# A nanobody interface with a DUF1653 domain-containing protein

The starting design is a nanobody (VHH) that sits against its target, a DUF1653 domain-containing protein, with all three complementarity-determining loops (CDRs) in contact. All structures and binding outcomes here are computed predictions, not measurements.

Target sequence: MSPTKFKPGDKVRCVGSRGYLFTTGKVYVVEKYIPETHHEHFTWPDYVSVVDDAGRRVECHASRFVRA

Starting design: EVQLVESGGGLVQPGRSLTLSCAASGFTFFSSIMGWYRQAPGKQRELVALIDDLYTFYADSVKGRFTISRDNAKNSIYLQMNSLRPEDTALYYCAKLDLGYSGGSNTVTFYWGQGTQVTVSS

A model of the two together, with the target as the first chain:
């Protein structure tokens, strides 16, 4: 069984804030999780949607977070 | 509302270069997955290049010749096309890709610009 890494409502801790208005070490809540996607000859990594420090819903690579 | 406006197409001789631009509005730009697709007459629309915050991806037919880039301050992506060939002739579309996951399946939703014509001919 290969469950999804995160799901809506999960609390996650930021481990990579570069280029985003996140604070490393701060806890965020997952709003969406998008597993790895295969499109044509490209494999998209998994993404999460969270609300950033400016109150914006943003999508980013899930690798920026670990389970809190 | 998502809006994508391409520019920079034209008629050029083989071996020349062009830069395409796509100005975007109506969504959070810096974290978006965007790209360029092209469609030649009588052919299916095909991927040329994709960009997100960490990755770029190129179709094999354009690797080493085309470069996608993004300028978050201008809400724009670009396609630098070098060493153009007649087979690059096509209508080039800017695209925004929304990835989703619904009912246990990945989905891809596309938003398209109107396209900009590139013609490579002697």
């Amino acid at each position: 069984m290969s469950p999804t890494k995160f799901k809506p409502g999960d609390k996650v801790r930021c481990v990579g804030s570069r280029g985003y208005l996140f604070t490393t070490g701060k806890v965020y809540v997952v709003e969406k999780y998008i597993p790895e996607t295969h499109h044509e000859h490209f494999t998209w990594p998994d993404y999460v949607s969270v609300v950033d420090d400016a109150g914006r819903r943003v999508e980013c690579h899930a690798s920026r977070f670990v389970r809190a | 509302e998502v809006q994508l406006v391409e520019s920079g197409g034209g008629l050029v001789q083989p071996g020349r270069s062009l830069t395409l631009s796509c100005a975007a509005s109506g969504f959070t730009f810096f974290s978006s997955i965007m790209g360029w697709y092209r469609q030649a007459p009588g052919k299916q629309r095909e991927l040329v290049a994709l960009i997100d915050d960490l990755y770029t991806f190129y179709a094999d037919s354009v690797k080493g010749r085309f470069t996608i880039s993004r300028d978050n301050a201008k809400n724009s992506i670009y396609l630098q096309m070098n060493s153009l060939r007649p087979e690059d002739t096509a209508l080039y579309y800017c695209a925004k890709l929304d990835l989703g996951y619904s009912g246990g399946s990945n989905t891809v939703t596309f938003y398209w610009g109107q396209g900009t014509q590139v013609t490579v001919s002697s």

Numbering runs sequentially along each chain and follows no antibody scheme. In CDR1, Phe30 rests on target Tyr20, Arg56 and Val58. Binder Ile33, Leu50 and Leu99 gather around target Trp44, with Ile33 and Leu99 also reaching target Tyr47. CDR2 supplies polar contacts: its Asp52 hydrogen-bonds to target Tyr47 and His61, and its Asp53 forms a salt bridge with target Arg64. CDR3 follows the target segment from Ile34 to His39. Each step mutates the best design so far, and only improvements are carried forward.

## CDR3 and the edge of CDR2

Step 1 sets Y55F and Y101N together against the starting design, and the predicted advantage goes to the starting design. Beforehand, binder Tyr55 lies against target His61 and binder Tyr101 against target Pro35. One mutation removes a hydroxyl and the other trades an aromatic ring for a small amide. The variant cannot be placed reliably on the target, so its contacts are unknown, and neither mutation can be singled out.

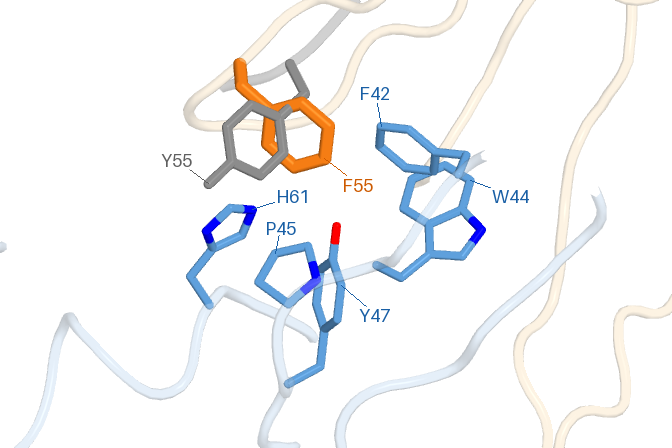
Y55F, with the old side chain in gray, the new one in orange, and target Phe42, Trp44, Pro45, Tyr47 and His61 in blue. Here and below, any dashes link polar atoms that lie close in one sampled model; the text counts only contacts that most of the models share.

Bearing L99G in step 2, the binder is predicted to bind far less strongly. Binder Leu99 nestles among target Ile34, Trp44 and Tyr47, and glycine has no side chain to fill that space. No dependable binding geometry emerges for the variant, but lost hydrophobic packing and a more flexible loop are reasonable explanations.

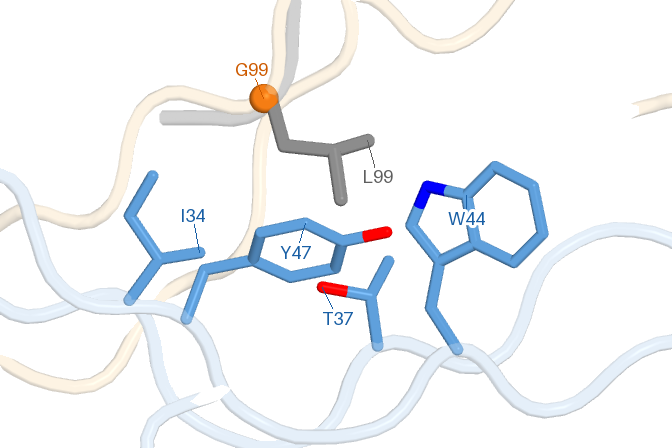
L99G, with the variant laid onto the earlier design's pose, beside target Ile34, Thr37, Trp44 and Tyr47.

Introduced in step 3, G100F leaves predicted affinity about the same. Binder Gly100 only grazes target Ile34, and the phenylalanine finds no lasting partner. Nearby, binder Asn106 loses its hydrogen bond to target Thr37. Added hydrophobic surface seems to offer little when it does not settle against the target, and the mutation is not retained.

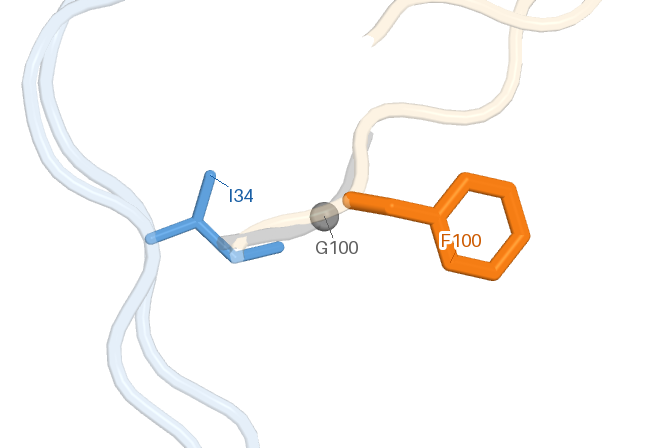
G100F beside target Ile34.

## The rim of the interface

With F30L and N106W in place in step 4, the modelled binder plausibly binds about as well as before. At binder position 30, leucine keeps target Tyr20 and adds Gly19, but gives up Arg56 and Val58. At position 106, tryptophan loses asparagine's hydrogen bond to target Thr37, yet bonds to the backbone of Glu36 as well as Pro35 and covers Pro35 through His38. Other contacts shift too, with binder Leu99 leaving target Ile34 and Tyr47. Gains and losses may cancel, and neither mutation is kept.

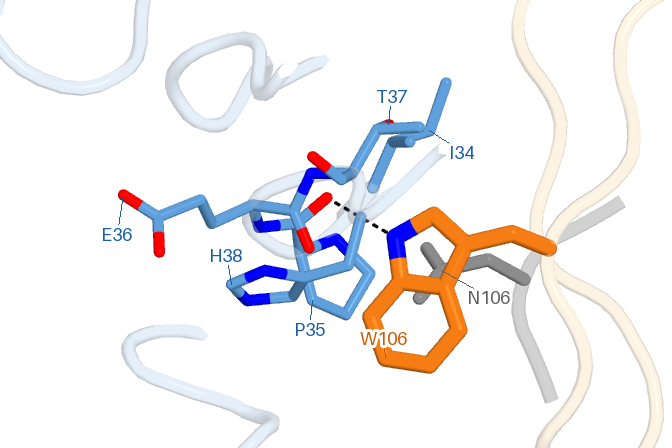
N106W beside target Ile34, Pro35, Glu36, Thr37 and His38.

The Y55M variant of step 5 shows approximate parity in predicted affinity. Methionine preserves the tyrosine's contact with target His61 and also reaches Pro45. This suggests that binder position 55 can manage without an aromatic ring, although the starting design remains the best design so far.

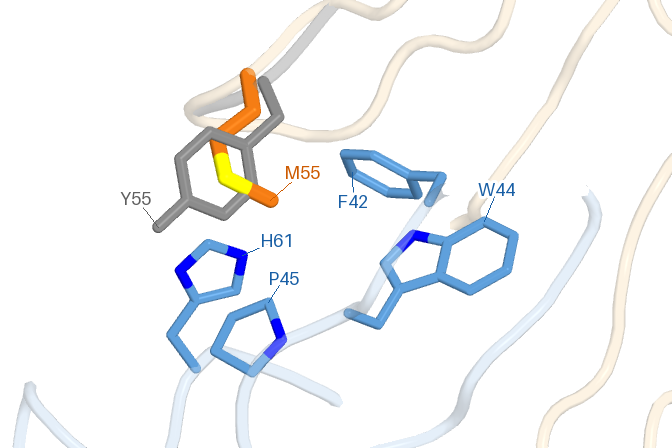
Y55M near target Phe42, Trp44, Pro45 and His61.

In step 6, F30Y renders the binder more potent in predicted binding. The ring still rests on target Tyr20, Arg56 and Val58, while the new hydroxyl hydrogen-bonds to the target's Asp52. Adding a donor for a carboxylate while preserving the packing probably explains the gain, even though binder Asp53 loses a hydrogen bond to target Tyr20. F30Y is carried forward.

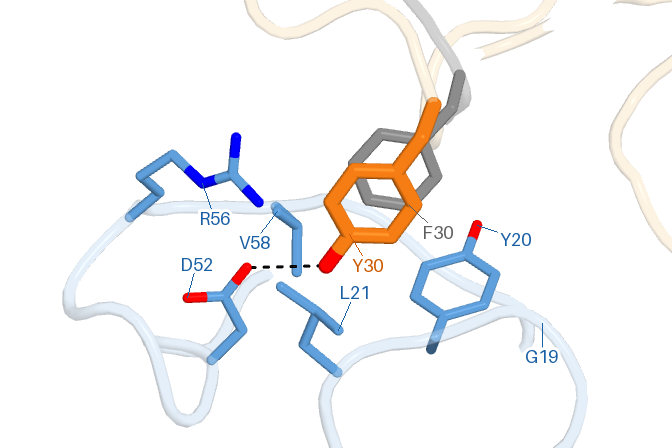
F30Y among target Gly19, Tyr20, Leu21, Asp52, Arg56 and Val58.

## The polar contacts of CDR2

Step 7 compares D52S plus L97V with the best design so far, and the predicted advantage stays with that design. Binder Asp52 hydrogen-bonds to target Tyr47 and His61, whereas the shorter, neutral serine bonds only to His61. At binder position 97, valine touches target Trp44 as leucine does. The missing bond is a candidate cause, but this pair alone cannot separate the mutations.

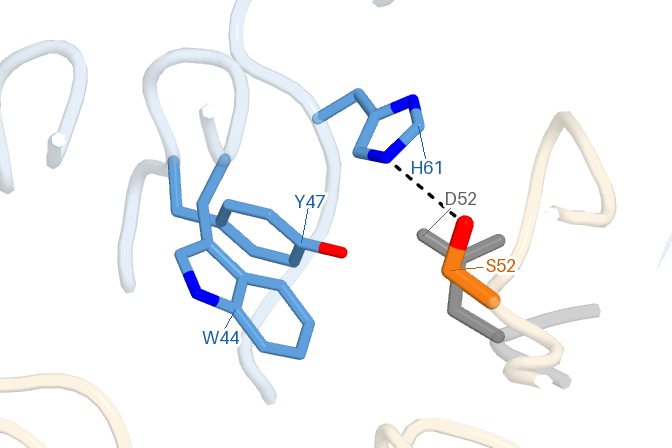
D52S, from step 7, beside target Trp44, Tyr47 and His61.

Bearing D52S without L97V in step 8, the binder is expected to bind less strongly than the best design so far. Here the serine bonds to neither target Tyr47 nor His61 and merely brushes Trp44. Binder Tyr55 and Leu97 also lose packing, and new hydrogen bonds from CDR1 to the target backbone apparently do not compensate. D52S is thus sufficient for a predicted loss, and the aspartate stays.

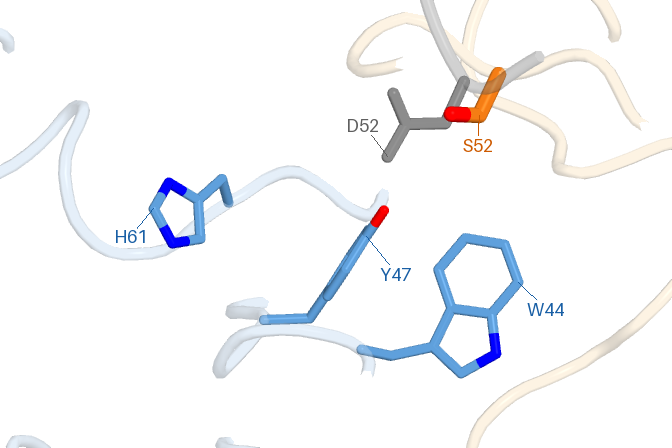
D52S, from step 8, beside target Trp44, Tyr47 and His61.

## CDR3 along target Pro35 to His39

Introduced in step 9, V108I improves predicted affinity. Valine touches target His39, and isoleucine, larger by one carbon, spans both His39 and Thr37. The framework also joins in: binder Tyr37 hydrogen-bonds to target His39, and binder Leu47 meets target Glu40. Binder Asp52 gains a bond to target Trp44. The fuller side chain may seat this edge more closely, and V108I joins F30Y in the best design so far.

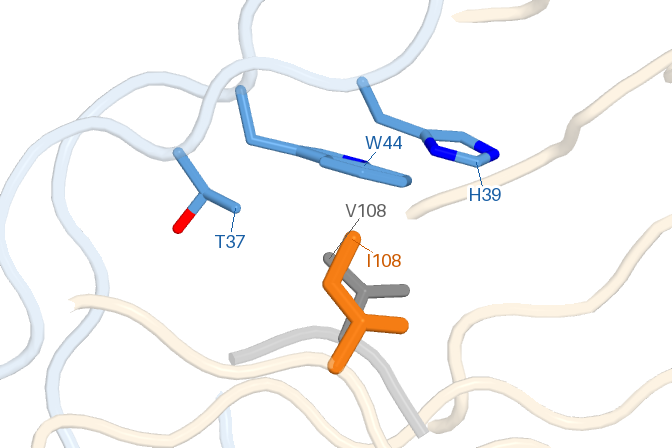
V108I beside target Thr37, His39 and Trp44.

With N106G in place in step 10, the modelled binder plausibly binds worse. Binder Asn106 hydrogen-bonds to target Thr37 and to the backbone of Pro35 and Glu36, while glycine makes only glancing contact with them. Binder Tyr101 also slips off target Ile34. This stretch appears to favor a side chain that can pair with its polar groups, and Asn106 is retained.

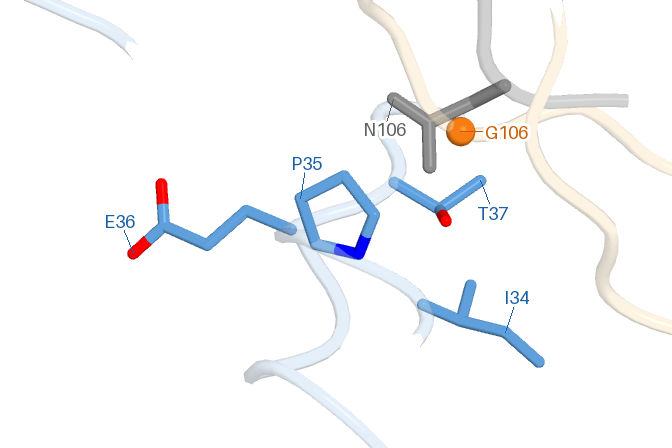
N106G beside target Ile34, Pro35, Glu36 and Thr37.

## The aromatic patch at target Trp44 and Tyr47

The I33W variant of step 11 shows a large loss of predicted affinity. Binder Ile33 contacts both target Trp44 and Tyr47, but tryptophan contacts only Tyr47. Binder Asp53 rearranges as well, giving up its packing against target Cys60 and His61 and its bond to the His61 backbone, while forming other hydrogen bonds to Tyr20 and His61. The indole is probably too bulky to fit without disturbing its neighbors.

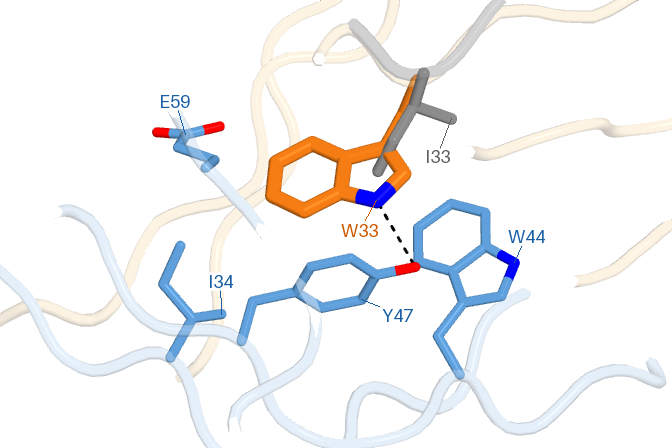
I33W among target Ile34, Trp44, Tyr47 and Glu59.

In step 12, I33L renders the binder less potent in predicted binding. Leucine keeps target Trp44 but loses Tyr47, the reverse of tryptophan. Binder Tyr30 and Ser31 also leave target Val58, although some contacts form elsewhere. Leucine and isoleucine differ only in branching, so shape seems to matter as well as size. Neither replacement bridges both target rings, and Ile33 stays.

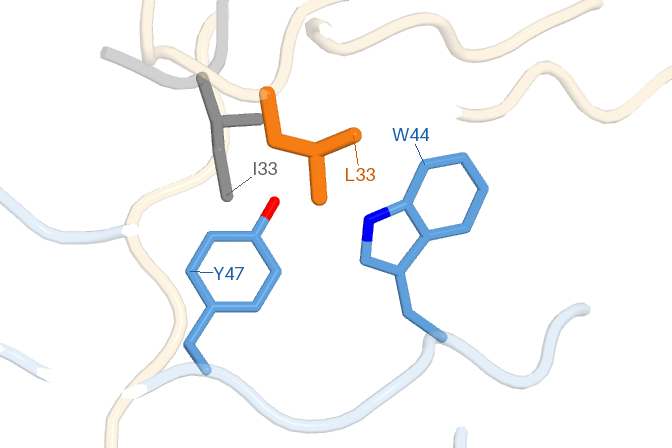
I33L beside target Trp44 and Tyr47.

## Contacts surrounding the aromatic patch

Step 13 sets Y55L and L97I against the best design so far, with the predicted advantage going to the variant. Both positions keep their partners: target Pro45 and His61 for binder residue 55, and target Trp44 for residue 97. Elsewhere, binder Tyr30, Asp52 and Asp53 gain packing against target Leu21, His61 and Arg64, respectively, while binder Asp52 loses its bond to target Trp44. The local contacts do not explain the gain, though a subtle reseating might. Both mutations are carried forward, with neither credited individually.

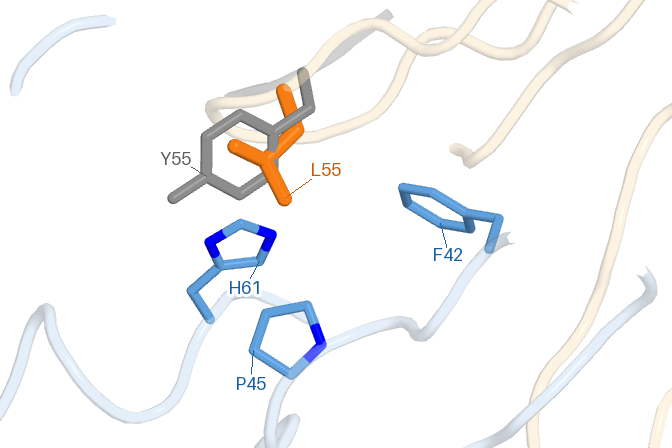
Y55L beside target Phe42, Pro45 and His61.

Bearing Y30A and F57G in step 14, the binder is predicted to bind far less strongly. Binder Tyr30 lies against target Tyr20, Leu21 and Val58 and hydrogen-bonds to target Asp52 and the Leu21 backbone; alanine sustains none of this. Binder Phe57 covers target His41 and Phe42, whereas glycine scarcely reaches Phe42. Stripping rings from separate patches probably accounts for the loss, although each mutation's share is unknown. Neither is kept.

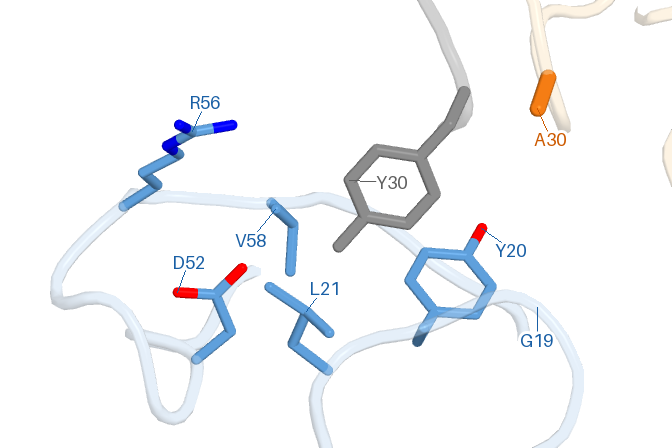
Y30A among target Gly19, Tyr20, Leu21, Asp52, Arg56 and Val58.

Introduced in step 15, F110Y compromises predicted affinity. The phenylalanine's packing against target His39 gives way to a hydrogen bond with the same residue. Binder Leu47 also loses target Glu40, and binder Tyr30 loses its packing against target Leu21. A hydroxyl must shed water to enter an interface, and that cost may go unrepaid when its bond replaces ring contact, whereas in F30Y the bond supplements it. Phe110 is retained.

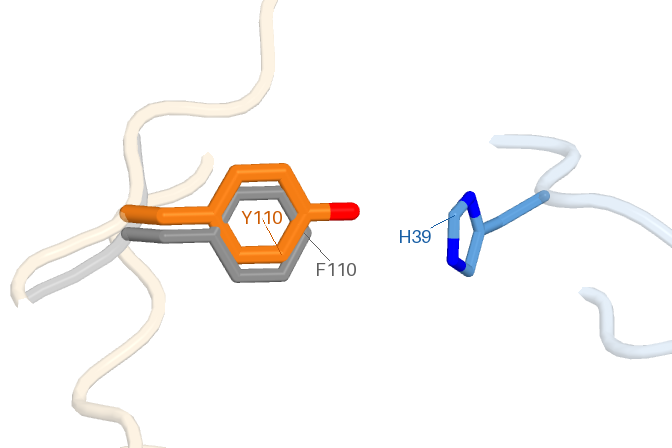
F110Y beside target His39.

With D52V in place in step 16, the modelled binder plausibly binds worse. Valine lies against target Pro45 and Tyr47, but its side chain cannot reproduce aspartate's hydrogen bonds to Tyr47 and His61. The framework contacts with target His39 and Glu40 also disappear. Every replacement tried at binder position 52 loses that residue's bond to target Tyr47, which suggests that the carboxylate's reach and bonding capacity matter here.

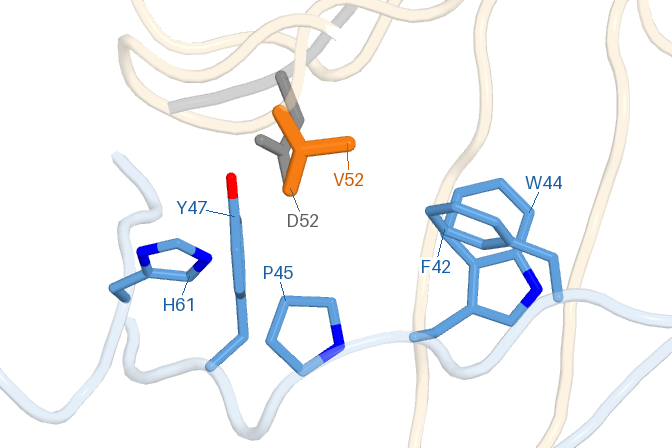
D52V among target Phe42, Trp44, Pro45, Tyr47 and His61.

## The interface as a whole

The best design overall comes from step 13 and carries F30Y, Y55L, L97I and V108I. It is predicted to bind far better than the starting design, and its interface is modelled with confidence.

Final design: EVQLVESGGGLVQPGRSLTLSCAASGFTFYSSIMGWYRQAPGKQRELVALIDDLLTFYADSVKGRFTISRDNAKNSIYLQMNSLRPEDTALYYCAKIDLGYSGGSNTITFYWGQGTQVTVSS

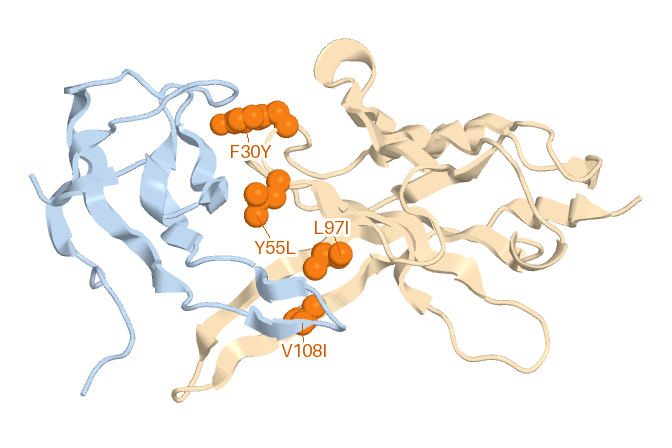
The whole final complex, with the target in pale blue, the binder in pale orange, and the side chains changed by F30Y, Y55L, L97I and V108I as orange spheres.

The predictions favor a binder that covers target Trp44 and Tyr47 with closely fitting aliphatic side chains, especially isoleucine at position 33 and leucine at 99. Beside these, they favor aspartate at binder position 52, bonding to target Tyr47 and His61. Binder Asp53 pairs with target Arg64, although no step tests it.

Around this center, the preferred binder residues are tyrosine at 30, which both packs and bonds to target Asp52; a hydrogen-bonding side chain such as asparagine at 106; and isoleucine at 108 with phenylalanine at 110, against target His39. Binder Leu55 and Ile97 are favored as a pair, while support for Phe57 and Tyr101 comes only from combined mutations.

The changes to avoid, on these predictions, are cutting contact residues back to glycine or alanine, enlarging or rebranching binder Ile33, removing the carboxylate of binder Asp52, and exchanging the ring packing at position 110 for a hydrogen bond.